Side-chain swaps in a minibinder against damage-inducible protein CinA

This site on damage-inducible protein CinA from Anaerolineaceae poses a problem of mixed chemistry. Its largely helical surface sets aromatic and aliphatic groups among glutamates, lysine and arginines, so a binder must cover nonpolar patches while accommodating the charges beside them. All structures and outcomes here are computed, and none has been tested experimentally.

Target sequence: MASEKIEALLGALLIQKRMYLATAESCTGGLIANRITDIPGSSAYFLGGMVTYSYPSKMQWLGVKEETLNRYGAVSRETVVEMAFGVAHNLESICDASKLITIAVSGIAGPDGGTPTKPVGFVWIGWFFNNDLRATSFQFQGDRILIKNQSVDQALLGAYNWLLDLPN

Starting binder, 77 residues: MKELAEITFYEDEELTVIGASKEQLEDPNPPIGVQAPSKDPELAKKFLKEHGLDKKYDFQEFKMEDGVYFLIGTRKK

A model of the two together, with the target as the first chain:
């Protein structure tokens, strides 16, 4: 085990850098937000999250384009880019983009819903910070719960690693 | 000069442009109106200007790790 949980390390780093965090979840169902809020004092940096579990909620709450979903599906680089940017855009009146990192996750937790090109365990994760976007995909193994938890681990780790690389 | 067309999707070998649906554009504060991934962001900007999308949207440019650029357009106020 790392000396501390990743959500604790991320939280400490956000406090140190005077930054904020927000999330857009799909397959994780709120687990990213749950892991973040397990840390006492997380209200100091966690602005909130959206669980956009359907095409309509992705479109309506985050502004994911209908054509993006129709052509690439919810589990795609194109979709998580729009989700991560959409969260940041929704919060622009509350928090400056130079102080906010956002996380988006969309994937196939199973046991159903996989295809030959996007099998069960295939997950896209996106991050947006300070006019920069990052996105990567993962092929996770295990059952539905394991896939969801691995997705959370990588989503939090990706944010942590990005902030760790910043000058300070 | 041709009349500006509404674009919900365009793709050729060099760029893709994804636009918002009519229903989404009726939202007073849509977060994203256009996404345009390409390997040549200047070509993508030229396309957006030729179709008048630069008049409707403010574009931000993002470079992905694989060298693909994403132009993201949000509605002008």
């Amino acid at each position: 085990m790392a000396s501390e949980k990743i959500e604790a390390l991320l939280g400490a780093l956000l406090i140190q850098k005077r930054m904020y965090l927000a999330t857009a979840e799909s397959c994780t169902g709120g687990l990213i937000a749950n892991r973040i809020t397990d840390i006492p004092g997380s209200s100091a940096y966690f602005l909130g999250g959206m669980v956009t579990y359907s095409y309509p909620s992705k479109m309506q709450w985050l502004g994911v384009k209908e054509e993006t979903l129709n052509r690439y599906g919810a589990v795609s680089r194109e979709t998580v880019v729009e989700m991560a940017f959409g969260v940041a855009h929704n919060l622009e009146s509350i928090c400056d983009a130079s102080k906010l990192i956002t996380i988006a996750v969309s994937g196939i937790a199973g046991p159903d819903g996989g295809t030959p090109t996007k099998p069960v365990g295939f997950v896209w994760i996106g991050w947006f910070f300070n006019n920069d976007l990052r996105a990567t995909s993962f092929q996770f193994q295990g059952d539905r719960i394991l896939i969801k938890n691995q997705s959370v681990d990588q989503a939090l780790l990706g944010a942590y690693n990005w902030l760790l690389d910043l000058p300070n | 000069m041709k009349e500006l067309a509404e674009i919900t999707f365009y793709e050729d070998e060099e760029l893709t442009v994804i636009g918002a649906s009519k229903e989404q554009l009726e939202d007073p504060n849509p977060p994203i109106g256009v996404q345009a991934p390409s390997k040549d962001p200047e070509l993508a900007k030229k396309f957006l200007k030729e179709h008048g999308l630069d008049k409707k949207y403010d574009f931000q440019e993002f470079k992905m790790e694989d060298g693909v650029y994403f132009l993201i357009g949000t509605r002008k106020k």

Every swap is in the binder, and each mutant is built on and compared with the running best, initially the starting design.

Glu11→Phe/Glu61→Asp is expected to weaken binding greatly and is dropped. Both are strand positions: Glu11 only grazes target Tyr72, and Glu61 has no lasting contact. The mutant cannot be placed reliably on the target, and such sparse original contacts do not explain why.

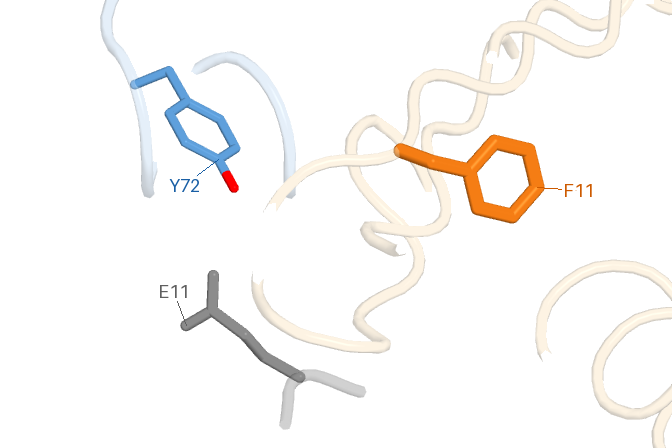
Glu11→Phe beside target Tyr72, laid onto the earlier design's pose, with the old side chain gray, the new one orange and target residues blue. Dashes in these pictures mark polar contacts in a single prediction; the discussion ignores those that don't recur across predictions.

Pro30→Ile/Glu61→Gln is predicted to strengthen binding to the target greatly and becomes the running best. Loop position 30 trades a marginal contact with target His89 for one with Gly63, while Gln61 still has no steady partner. The contacts do not account for the gain. Altered loop flexibility or removal of a negative charge near an acidic surface could contribute.

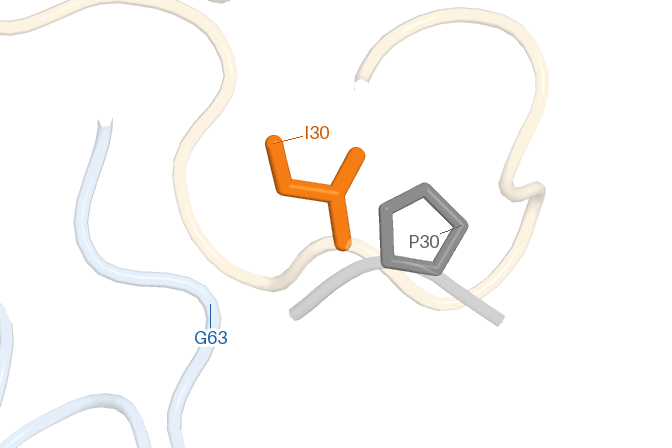
Pro30→Ile with target Gly63.

For Ile30→Leu/Gln35→Val, computed target engagement improves, and both swaps are carried forward. Leu30 brushes target Met59 as well as Gly63. On the third strand, Gln35 hydrogen-bonds to target Glu82 and the Glu78 backbone, whereas Val35 simply packs against Glu82. Elsewhere, binder Phe62 gains target Phe85, and binder Gln24 loses its packing on target Lys65. Those hydrogen bonds appear dispensable, and valine suits a strand, but neither swap is isolated.

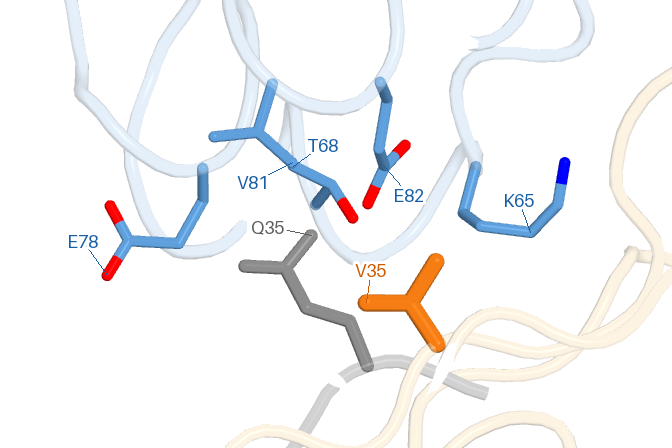
Gln35→Val with target Lys65, Thr68, Glu78, Val81 and Glu82.

With Phe9→Leu/Leu30→Ile, the expectation is weaker binding, so the running best stands. On the first strand, Phe9 lies against target Glu67 and Arg71, but leucine barely reaches Glu67. Ile30 loses the light contacts with target Met59 and Gly63. A flat ring plausibly covers the long charged side chains better than leucine does, although either swap could be responsible.

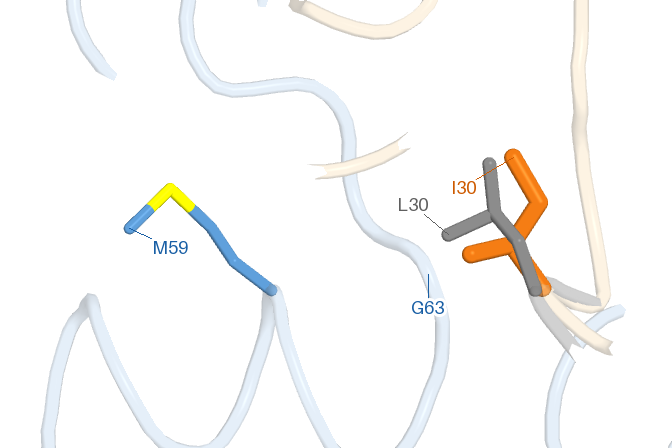
Leu30→Ile with target Met59 and Gly63.

Gln24→Met/Ile72→Leu weakens predicted binding to the target and is discarded. Gln24, in the first helix, hydrogen-bonds to the target backbone at Met59 and Val64. Methionine has no amide to do this and rests against target Gly63 and Lys65 instead. On the fifth strand, Leu72 keeps target Phe85 and adds Val81. The added packing may fail to repay the lost backbone bonds.

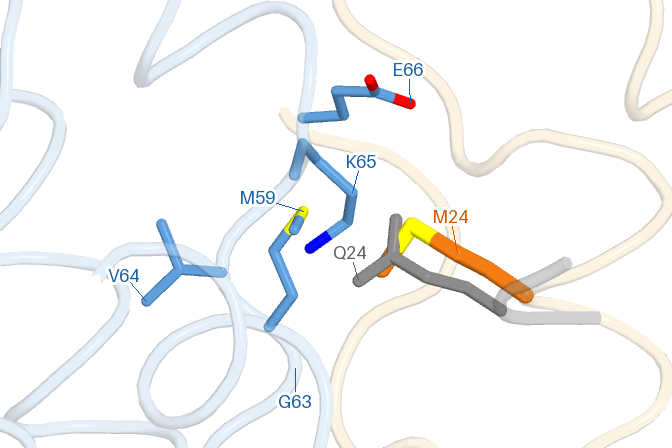
Gln24→Met with target Met59, Gly63, Val64, Lys65 and Glu66.

The modelled effect of Thr16→Trp/Pro31→Trp is a large drop in engagement, and neither swap is kept. Thr16, on the second strand, only skims target Tyr72, but loop residue Pro31 nestles against target Leu62, Gly63, Gly86 and His89. No dependable binding arrangement emerges for the mutant. Glycines let proline sit close to the target backbone, where an indole probably lacks room, though Trp16 may also interfere.

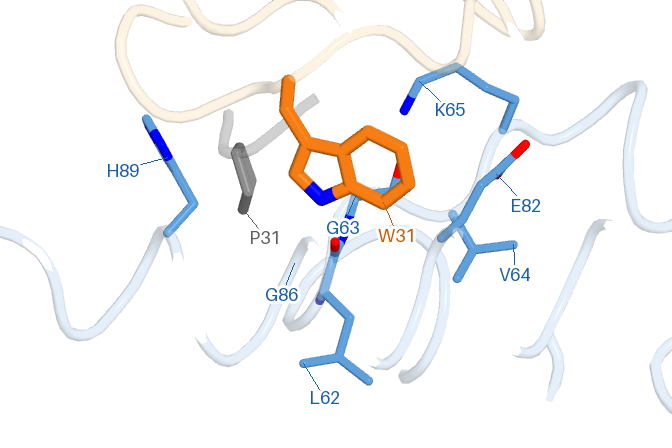
Pro31→Trp laid onto the earlier design's pose, with target Leu62, Gly63, Gly86 and His89 among the residues drawn.

Leu30→Phe/Met64→Gly is expected to bind far more weakly and is set aside. Beforehand, Leu30 lightly touches target Met59 and Gly63, and Met64, on the fourth strand, packs against target Leu133 and Arg134. The mutant's position on the target is uncertain. Glycine removes that packing side chain and may loosen the strand, while phenylalanine may crowd the loop.

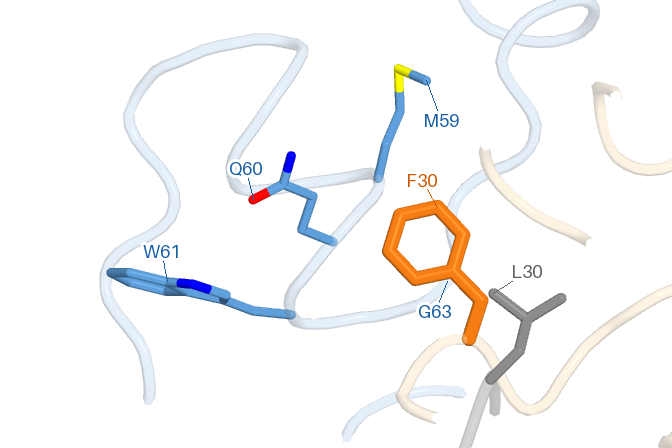
Leu30→Phe with target Met59, Gln60, Trp61 and Gly63.

Phe9→Leu/Phe62→Ile is predicted to weaken binding to the target sharply and is not retained. Leu9 again gives up the ring's packing, now just grazing target Arg71. On the fourth strand, Phe62 spans target Phe85, Phe128, Asn131, Asp132 and Leu133. Isoleucine loses Phe128 and Asn131, although binder Gln60 picks up the latter. This loss exceeds that of the earlier Leu9 mutant, suggesting that the patch needs the ring's reach, though the accompanying swaps differ.

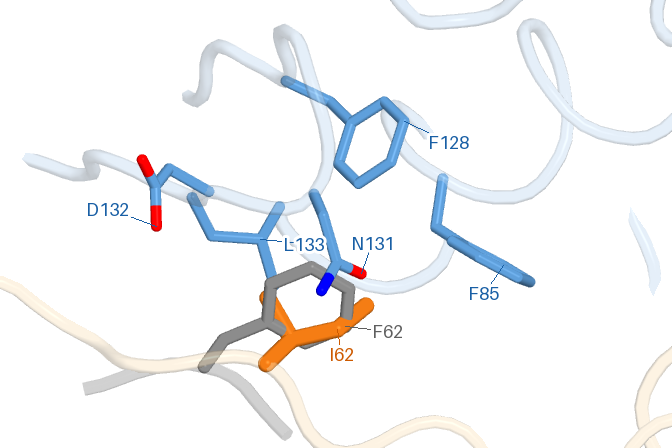
Phe62→Ile with target Phe85, Phe128, Asn131, Asp132 and Leu133.

Under Glu26→Lys/Gln61→Glu, computed engagement is comparable to the running best, which stays. Helix position 26 has no steady target contact with either charge, and position 61 brushes target Asn131 either way. Since restoring Glu61 has no evident cost, the earlier large gain more likely arose at position 30, unless Lys26 compensates here.

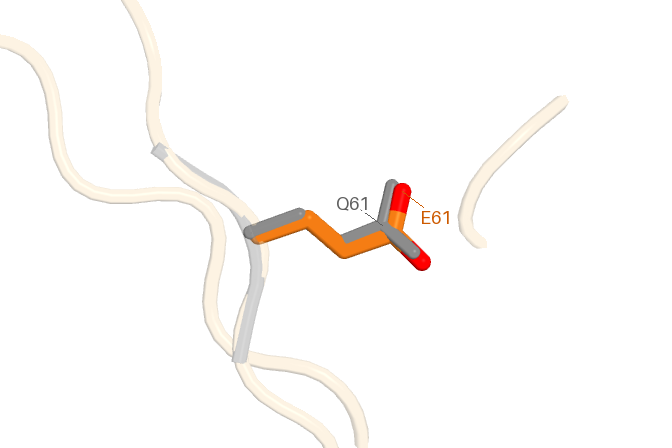
Gln61→Glu, with no target residue close enough to be drawn.

For Leu30→Ile/Pro37→Met, the expectation is stronger binding, and this mutant becomes the running best. Ile30 now packs against target Gly63, which leucine only grazed. On the third strand, Pro37 has no persistent contact, whereas methionine reaches target Glu78, presumably along its nonpolar stem. Because Leu30→Ile also appears in a mutant predicted to be weaker, Met37 is the likelier contributor, and Leu9 the likelier cause of that earlier loss.

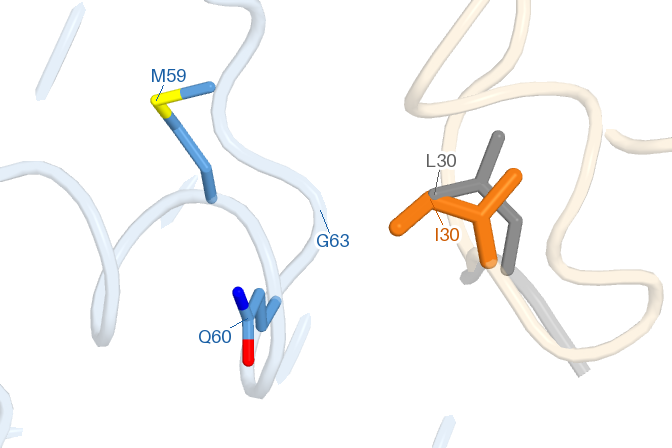
Leu30→Ile with target Met59, Gln60 and Gly63.

Gly33→Ile/Gln60→Arg weakens modelled binding to the target and is dropped. Position 33, on the third strand, barely meets target Lys65 before or after. On the fourth strand, binder Gln60 packs against target Phe85 and hydrogen-bonds to Asn131, while arginine keeps only the packing. The missing bond is a plausible cause, as is strain from replacing glycine with a branched residue.

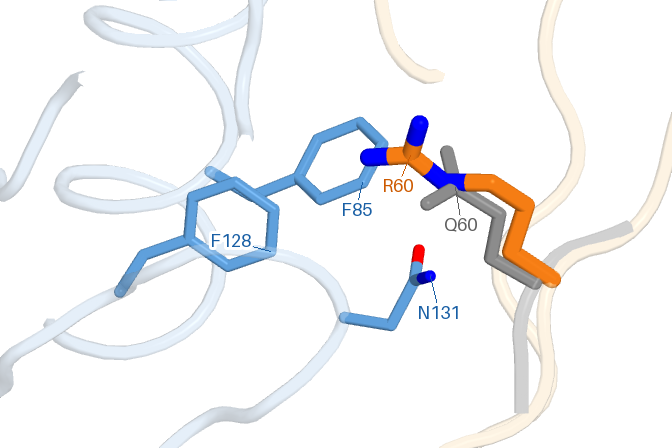
Gln60→Arg with target Phe85, Phe128 and Asn131.

The predicted effect of Thr8→Gln/Ser21→Thr on engagement is negligible, and the running best is unchanged. Both positions lie in loops. Gln8 loses a faint contact with target Glu67, and Thr21 packs against target Glu66, which serine only skims. Binder Gln24, however, loses its hydrogen bond to the Glu66 backbone, so gains and losses may cancel.

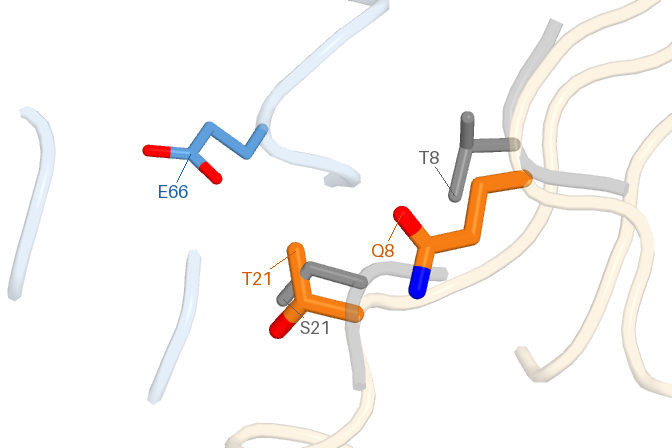
Ser21→Thr and Thr8→Gln with target Glu66.

Glu11→Ala/Val35→Leu is expected to leave binding about the same and is not carried forward. Alanine gives up a slight touch on target Tyr72. Val35 packs against target Lys65 and Glu82 in the running best, and leucine, despite its size, only grazes them. Both positions seem to tolerate these changes, so the collapse of the Phe11 mutant is unlikely to reflect a need for Glu11.

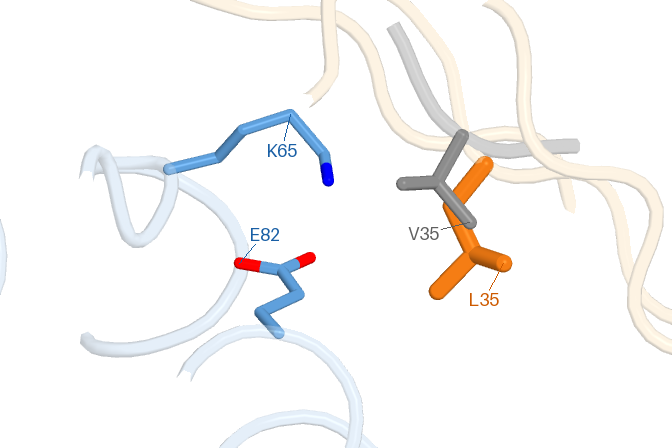
Val35→Leu with target Lys65 and Glu82.

Phe9→Tyr/Gln24→Glu leaves predicted binding to the target essentially unchanged, so the running best holds. Tyrosine preserves the ring's packing on target Glu67 and Arg71. Glu24 keeps the backbone hydrogen bond to target Glu66 and forms a salt bridge with Lys65, but loses the Val64 bond and Met59 packing and sits near the negative charge of Glu66. Nearby, binder Ile18 and Ile32 gain contacts while Ile30 and Val35 lose some. Attraction and repulsion may offset each other.

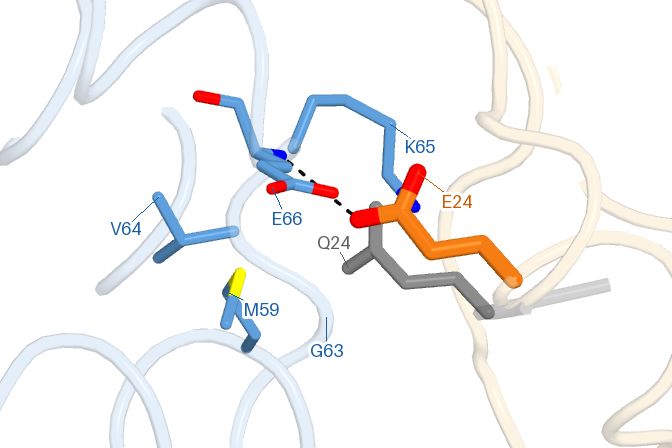
Gln24→Glu with target Met59, Gly63, Val64, Lys65 and Glu66.

With Val35→Leu/Ile72→Met, modelled engagement is similar to the running best, and neither swap is adopted. Leu35 again sits loosely against target Lys65 and Glu82. Met72 extends from target Phe85 to Val81 and Leu133, and binder Asn29, Pro31 and Met37 gain contacts. However, binder Gln60 loses target Phe85 and Asn131, and Ile30 loses Gly63. The longer side chain appears to redistribute contacts without net benefit.

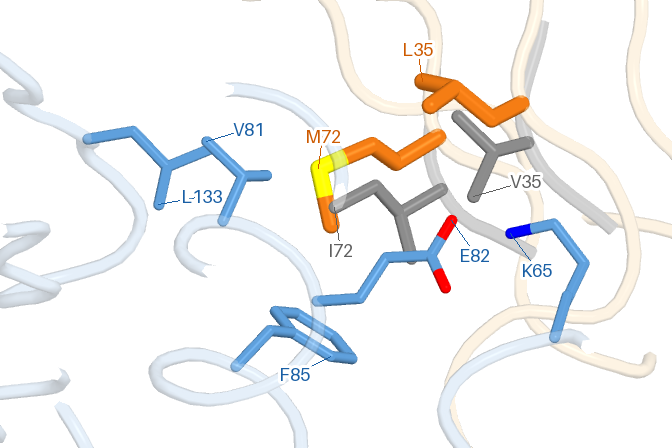
Ile72→Met and Val35→Leu with target Lys65, Val81, Glu82, Phe85 and Leu133.

The best design overall carries Pro30→Ile/Gln35→Val/Pro37→Met/Glu61→Gln. It is predicted to bind far better than the start, and its interface is modelled with confidence.

Final binder: MKELAEITFYEDEELTVIGASKEQLEDPNIPIGVVAMSKDPELAKKFLKEHGLDKKYDFQQFKMEDGVYFLIGTRKK

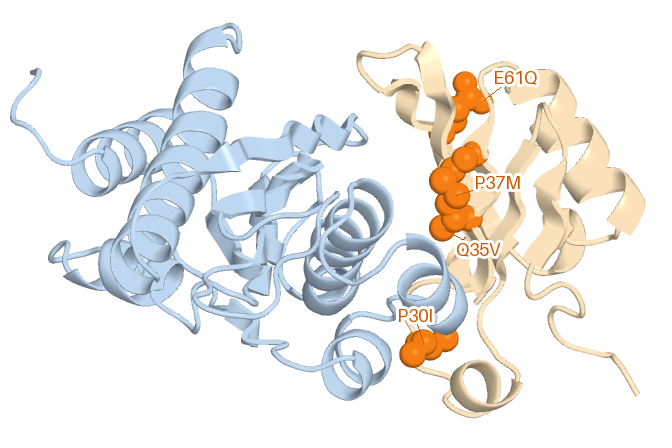
The whole final complex, with the target pale blue, the binder pale orange and side chains that differ from the start as orange spheres.

The predictions favor a nonpolar core around target Phe85, covered by binder Ile32, Phe62, Ile72 and Thr74, with Phe70 against target Val81 and Met64 against Leu133. Position 62 appears to need an aromatic ring, as does position 9, where phenylalanine or tyrosine lies across target Glu67 and Arg71. The binder's loop fits best with compact Pro31 and an aliphatic residue at 30, while Val35 and Met37 suit the stems of target Glu82 and Glu78.

Polar groups are favored where they have a defined partner: glutamine or glutamate at binder position 24 against the target backbone, and binder Gln60 against target Asn131. Binder Asp66 and Lys77 form salt bridges with target Arg77 and Glu92, though neither is varied here.

The predictions argue against shrinking the rings at 9 and 62, stripping the side chain from 64, disrupting the hydrogen bonds at 24 and 60, and placing bulky aromatics at 11, 16, 30 or 31. Because every swap comes paired with another, each of these single-position preferences remains an inference.